Interviewer: The target is small ribosomal subunit protein bS20 from Armatimonadota: MPNIKSVVKDVKKSRANRLRNVAAKSAIKTFVKKARTAIDSGDAGVTGPAVLQAISVIDKAVERGIIHKNAGARRKSRLMRRAHRSQSQQ

The starting nanobody, numbered sequentially along its chain, is: QVQLVESGGRLVQTGGSLRLSCAASGDTSSIWVVGWFRQAPGKEREFVAAISWSSGNTYYADSVAGRFTISRDNAKNTVALQMNSLKPEDTAIYYCAALVWTRSGDLYKYWGQGTQVTVSS

Here is the predicted structure of the unmutated complex.
């Protein structure tokens, strides 16, 4: 039978992985929201950097297998369409 | 079809300075933003700095604020990262990235191949 320390270590490891995945998904939501806010504000100075950071967080999550590549592509596409619509002033 | 080429990475001592350059070529007519990312050994890639092409406004990660300065050369399609007060934890491969609008309104992200910066104690 496995010892109690081995079982406890496996439970802690599983919980840590779930927390990292939740944190990564939360970071996506945070940076996408910041990017959307920047787009909607029309502040050209912060919009590009905010979009770059959001896209990079999504790409990182796809690379880590936290979200499927298709989900990453959909999130990026929605953000890009929003940025394109705000570009109508140009 | 944008190509990004980083240059300037080398070995420097703690407290030293180094200037990286990112040259963009190809269909660069609608560059929106250029940024720097870095990846240290055994760590995940992280954001360093970005500059909005048209406005020139800059954005920095907290870990480099006050030490690094991003700028662009209006006469060339280049972006520079001036790195001062370098620390061993700044050791990384530095990547240039750009967001570029196409004529159809699509947005693409491009990466360079990276340049190695090593800061010795």
């Amino acid at each position: 039978m496995p010892n109690i320390k081995s079982v406890v270590k496996d439970v802690k490891k599983s919980r840590a992985n779930r927390l990292r995945n939740v944190a990564a998904k939360s970071a996506i939501k945070t940076f996408v929201k910041k990017a959307r806010t920047a787009i909607d504000s029309g502040d050209a100075g912060v919009t590009g950097p905010a979009v770059l950071q959001a896209i990079s967080v999504i790409d990182k999550a796809v690379e880590r297998g936290i979200i499927h590549k298709n989900a990453g592509a959909r999130r990026k596409s929605r953000l890009m369409r929003r940025a394109h619509r705000s570009q109508s002033q140009q | 079809q944008v190509q990004l080429v980083e240059s300037g990475g080398r070995l420097v001592q703690t407290g030293g300075s180094l200037r990286l350059s990112c040259a963009a070529s190809g269909d660069t007519s609608s560059i929106w933003v250029v940024g720097w990312f870095r990846q240290a050994p055994g760590k995940e890639r992280e954001f360093v700095a970005a500059i909005s092409w048209s406005s020139g406004n800059t954005y920095y990660a907290d870990s480099v604020a006050g030490r690094f300065t991003i700028s662009r050369d209006n006469a060339k399609n280049t972006v520079a990262l001036q790195m001062n007060s370098l620390k061993p934890e700044d050791t990384a491969i530095y990547y240039c990235a750009a967001l570029v609008w196409t004529r159809s309104g699509d947005l693409y992200k491009y990466w360079g191949q990276g340049t190695q910066v090593t800061v010795s104690s």

Designer: All structures and binding effects here are computed, not measured.

Interviewer: In the first round, does V33N weaken or strengthen binding?

Designer: It is predicted to weaken it, so the parent sequence stays. The binder's V33, in CDR1, rests against target G48, P49 and L52. With asparagine there is no reliable pose, probably because a polar amide suits that nonpolar patch poorly.

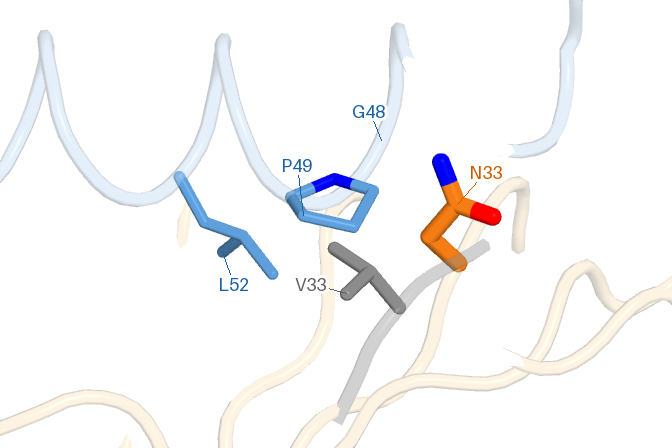
V33N beside target G48, P49 and L52, with the old side chain gray, the new one orange and target residues blue. The close-ups each come from a single predicted structure, whose polar contacts are dashed; the text follows the consensus of the predictions, so the two can differ.

Interviewer: With L99F+W101N, does the binder become less sticky?

Designer: Yes, less sticky in the prediction, and the pair is dropped. In CDR3, L99 lies against target V51, L52 and I55, and W101 against A83, H84 and Q87. The variant has no dependable pose. Phenylalanine may crowd the first site, or asparagine may leave the second uncovered.

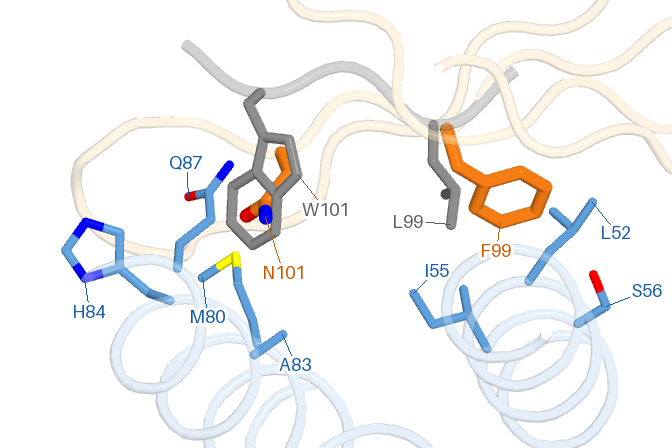
L99F+W101N laid onto the parent's pose, near target L52, I55, M80, A83, H84 and Q87.

Interviewer: How would you describe the impact of W32Y+L107Y?

Designer: Strongly positive, most likely, and this becomes the parent sequence. In CDR1, W32 touches target T47, G48, V51 and A83. Tyrosine keeps G48 and V51, reaches Q87 and hydrogen-bonds to T47. In CDR3, Y107 meets target M80, as leucine does.

Elsewhere, binder S55 gains a hydrogen bond to the target's G45 backbone and binder Y59 reaches Q53, while binder K109 leaves I55. The rings may fit the helical surface better, but neither replacement can take the credit alone.

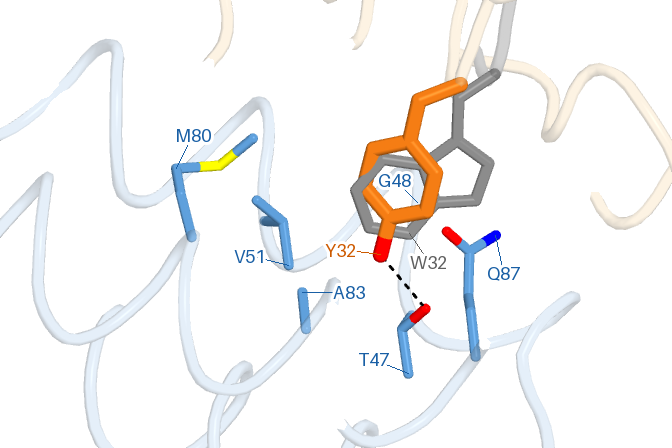
W32Y among target T47, G48, V51, A83 and Q87.

Interviewer: Is binding better after S52D, or not?

Designer: Better, as modelled, and it joins the parent sequence. Binder S52, in CDR2, hydrogen-bonds to the backbone of target G45, whereas aspartate bonds to that of G48. Binder Y32 loses its bond to T47, and binder S55 lets go of G45. Carboxylates are good partners for backbone NH groups near the start of a helix, which may outweigh those losses.

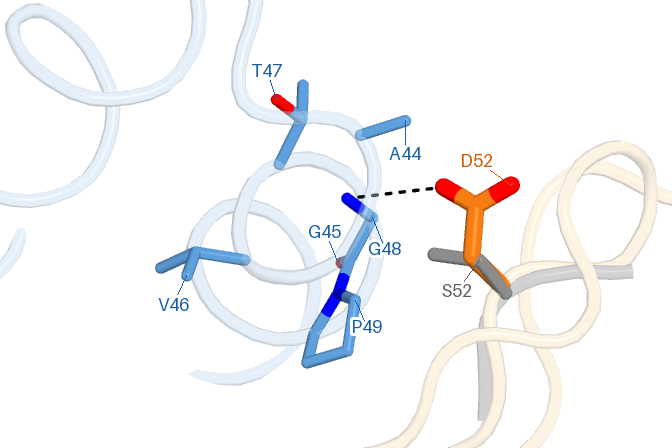
S52D beside target G45, T47, G48 and P49.

Interviewer: Does D52N raise, lower or preserve binding?

Designer: It lowers predicted binding, so aspartate stays. Asparagine keeps the bond to the target's G48 backbone and also bonds to that of A44, so the contacts don't explain the decline. The negative charge may be what matters.

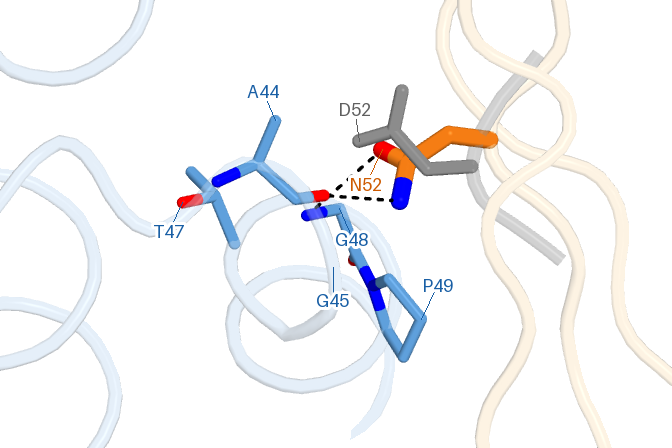
D52N beside target A44, G45 and G48.

Interviewer: Does V34Y damage the interface?

Designer: Yes, binding likely suffers badly, and valine stays. Binder V34, in CDR1, only grazes target L52, and tyrosine leaves no trustworthy pose. This position usually faces the nanobody's core, so a large ring may distort the loop's footing.

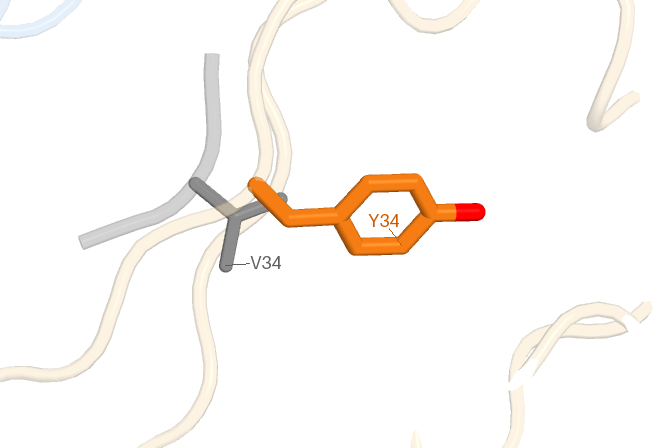
V34Y, with no target residue close enough to draw.

Interviewer: Does V33L+W101E weaken or strengthen binding?

Designer: It is expected to weaken it greatly, and the pair is set aside. Binder V33 sits on target G48, P49 and L52, while W101 covers M80, A83 and H84 and hydrogen-bonds to Q87. The variant cannot be placed confidently. Leucine may be too long, or glutamate a poor substitute for a broad ring.

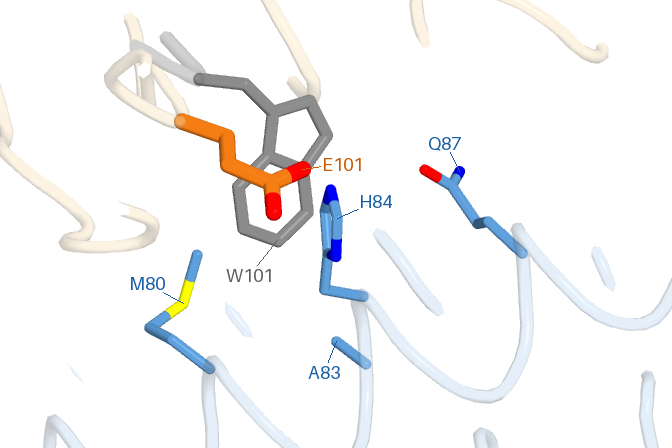
W101E laid onto the parent's pose, near target M80, A83, H84 and Q87.

Interviewer: Does Y108S make the binder less sticky?

Designer: No, it is predicted to become stickier, and the replacement enters the parent sequence. Neither residue at this CDR3 position touches the target consistently, though binder D52 now rests against target P49. The loop may settle differently, but the contacts give no direct explanation.

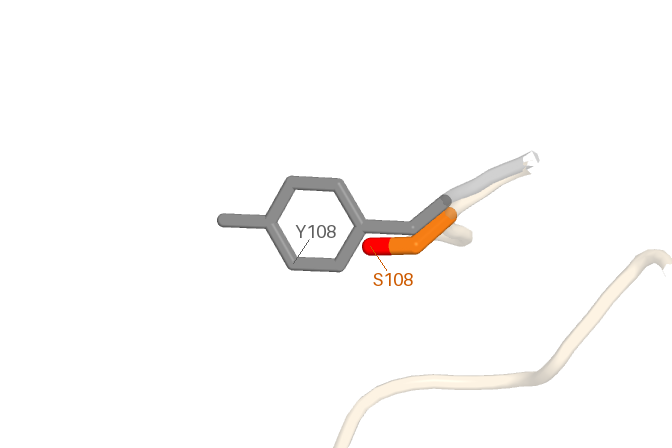
Y108S, with no target residue close enough to draw.

Interviewer: What is the impact of W101F?

Designer: Negligible, most likely, so tryptophan stays. Phenylalanine still covers target M80, A83 and H84 but loses Q87, hydrogen bond included. Meanwhile, binder Y107 picks up target K76. Aromatic coverage seems to matter more here than that bond.

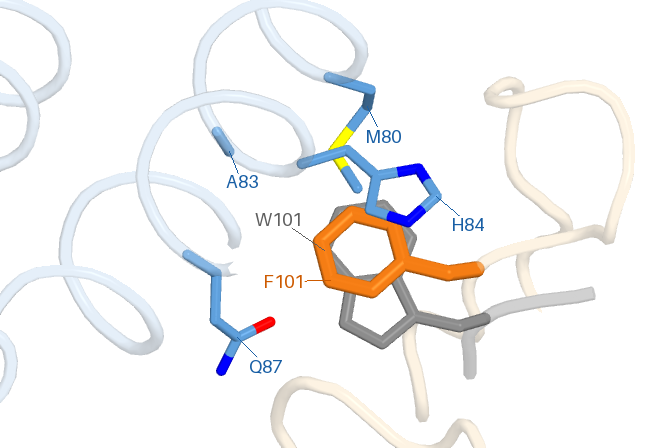
W101F beside target M80, A83, H84 and Q87.

Interviewer: Is binding better after Y32D+Y107H?

Designer: No, it is far worse in the prediction, and both tyrosines stay. Binder Y32 lies against target G48, V51, M80 and Q87, and Y107 also meets M80. No convincing pose remains. Smaller, more polar side chains probably serve this greasy surface poorly, though their separate effects are unclear.

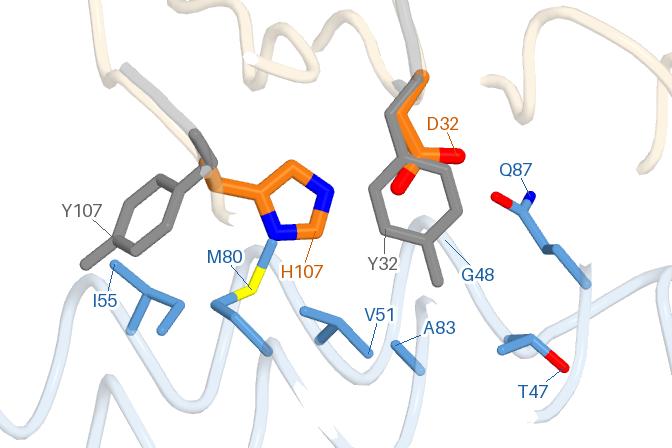
Y32D+Y107H laid onto the parent's pose, near target G48, V51, M80 and Q87.

Interviewer: Does Y107E raise, lower or preserve binding?

Designer: It sharply lowers computed binding and is discarded. With glutamate in place of the ring against target M80, the pose becomes uncertain. Leucine and tyrosine both make that contact, so the site seems to want nonpolar bulk, even with the target's positively charged K76 nearby.

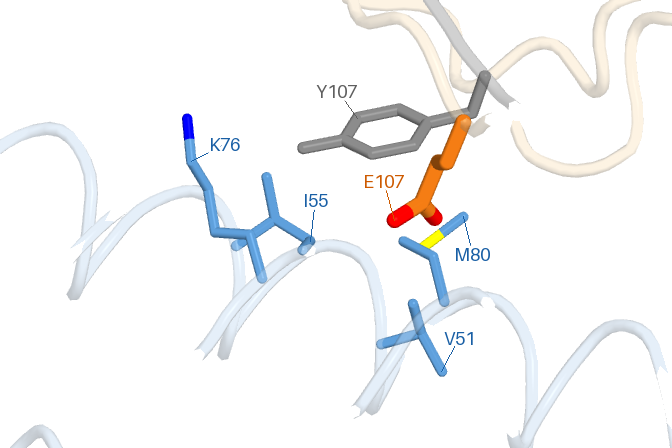
Y107E laid onto the parent's pose, near target V51, I55, K76 and M80.

Interviewer: Does I51V harm the interface?

Designer: No, binding likely holds, and the parent sequence is unchanged. Binder I51, in CDR2, just brushes target P49, and valine makes no lasting contact. Trimming so marginal a side chain apparently costs little.

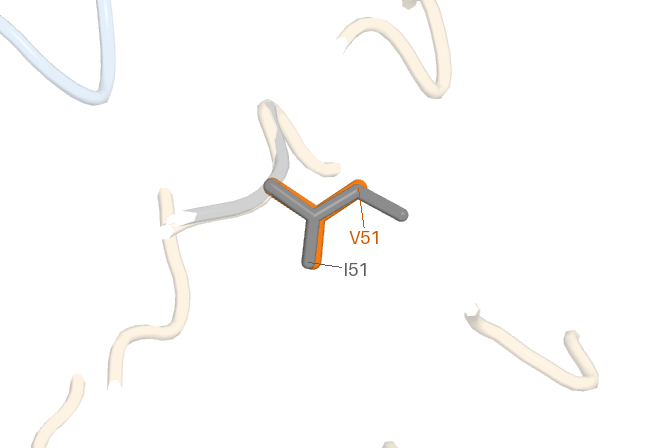
I51V, with no target residue close enough to draw.

Interviewer: Does D52N+W101F weaken or strengthen binding?

Designer: It weakens predicted binding, so neither is kept. Binder D52 bonds to the target's G48 backbone and touches P49, whereas asparagine bonds to the A44 backbone instead. F101 again keeps M80, A83 and H84 but loses Q87. Since W101F alone is neutral and D52N is unfavorable in its earlier round, losing aspartate is the likelier cause.

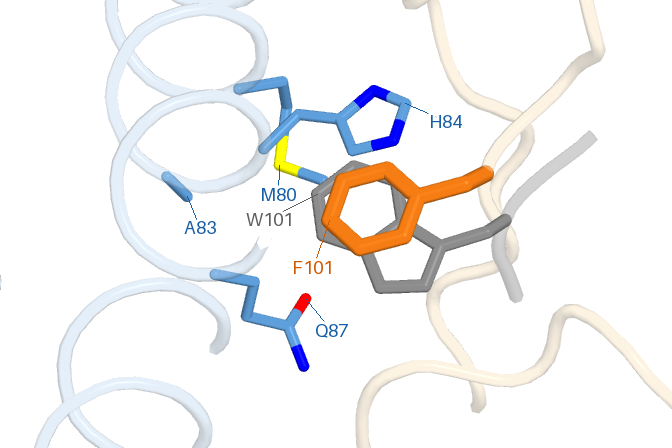
W101F beside target M80, A83, H84 and Q87.

Interviewer: With G35L+A50V, is the binder less sticky?

Designer: Yes, much less, by the prediction, and the pair is dropped. G35 in CDR1 scarcely reaches target L52, and A50 in CDR2 sits against P49. With both enlarged, no reliable pose emerges. Small residues may leave room for the target's helix, though either replacement could be responsible.

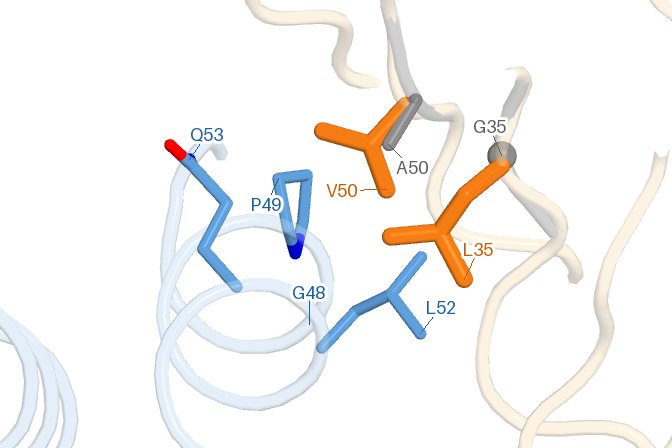
G35L+A50V laid onto the parent's pose, near target G48, P49, L52 and Q53.

Interviewer: How would you describe the effect of T102S?

Designer: Probably negligible, and threonine stays. Neither side chain at this CDR3 position has a stable contact with the target, so removing a methyl group plausibly changes little.

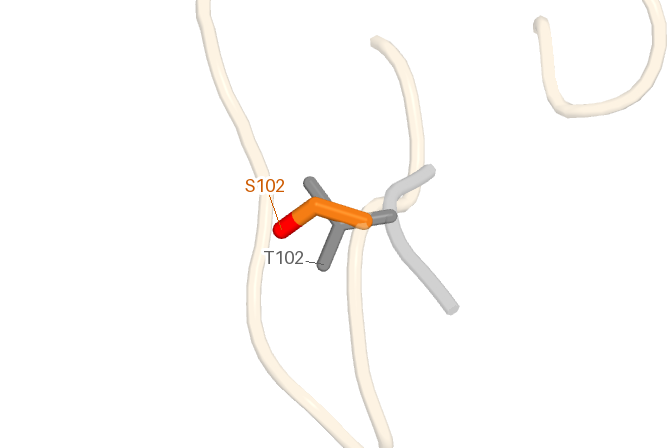
T102S, with no target residue close enough to draw.

Interviewer: Is binding better after Y32F, or not?

Designer: Not better; it is about the same as modelled, so tyrosine stays. Phenylalanine keeps target G48, V51, M80 and Q87 and adds T47 and A83. Elsewhere, binder W101 loses its packing against Q87, and binder K109 its hydrogen bond to target S56. The hydroxyl appears dispensable as long as the ring remains.

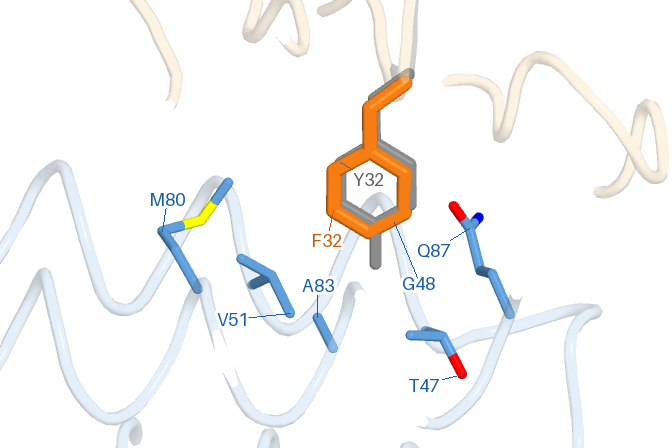
Y32F among target T47, G48, V51, M80, A83 and Q87.

Interviewer: Does Y32L+G105N raise, lower or preserve binding?

Designer: It lowers expected binding greatly, and the parent sequence stands. Leucine holds none of tyrosine's contacts with target G48, V51, M80 and Q87. In CDR3, G105 skims target H84, while asparagine finds no steady partner. The binder shifts, its E44 losing a salt bridge to target K60 and its L99 leaving I55 and M80. Losing the ring could explain this, but so could losing glycine's flexibility.

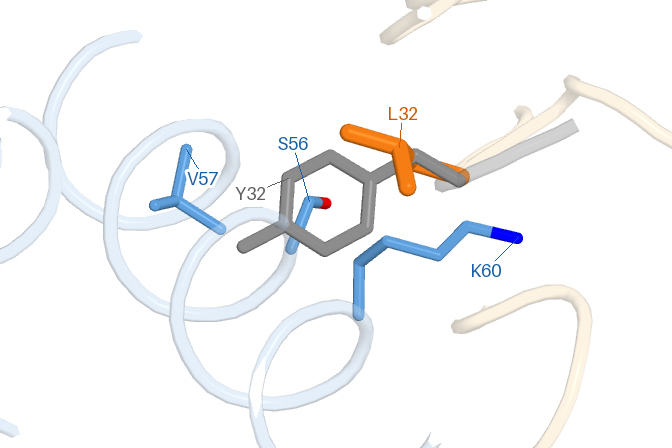
Y32L with the old binder laid onto the new pose, near target S56, V57 and K60.

Interviewer: Which design is best overall?

Designer: The one carrying W32Y+S52D+L107Y+Y108S, which has a confidently modelled interface and is predicted to bind far better than the start: QVQLVESGGRLVQTGGSLRLSCAASGDTSSIYVVGWFRQAPGKEREFVAAIDWSSGNTYYADSVAGRFTISRDNAKNTVALQMNSLKPEDTAIYYCAALVWTRSGDYSKYWGQGTQVTVSS

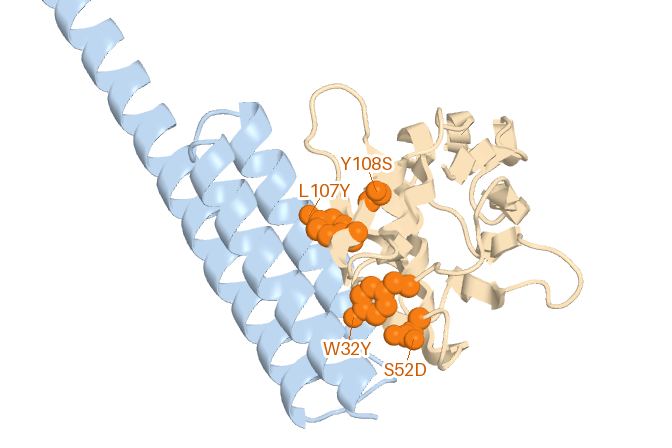
The whole final complex, with the target pale blue, the binder pale orange and side chains that differ from the start as orange spheres.

Interviewer: What does this target want from a binder?

Designer: The predictions favor nonpolar cover for its helices. That means tyrosine or phenylalanine at binder position 32 against target G48, V51 and M80, tryptophan or phenylalanine at 101 over M80, A83 and H84, and tyrosine at 107 beside M80. Binder V33 and L99 supply aliphatic contacts around target L52. At binder position 52, aspartate is preferred to serine or asparagine for meeting the backbone at G48, and at 108 serine is preferred to tyrosine, for unclear reasons.

Other modelled contacts are untested by replacement. Binder F37 meets target L52 and S56, and binder F47 and Y59 meet Q53. Salt bridges join binder E44 to target K60 and R64, binder R45 to E63, and binder K109 to D59.

The predictions argue against asparagine at binder position 33, a bulky ring at 34 and glutamate at 107. On evidence from paired replacements only, they also discourage giving up the rings at 32 and 101 or enlarging G35 and A50.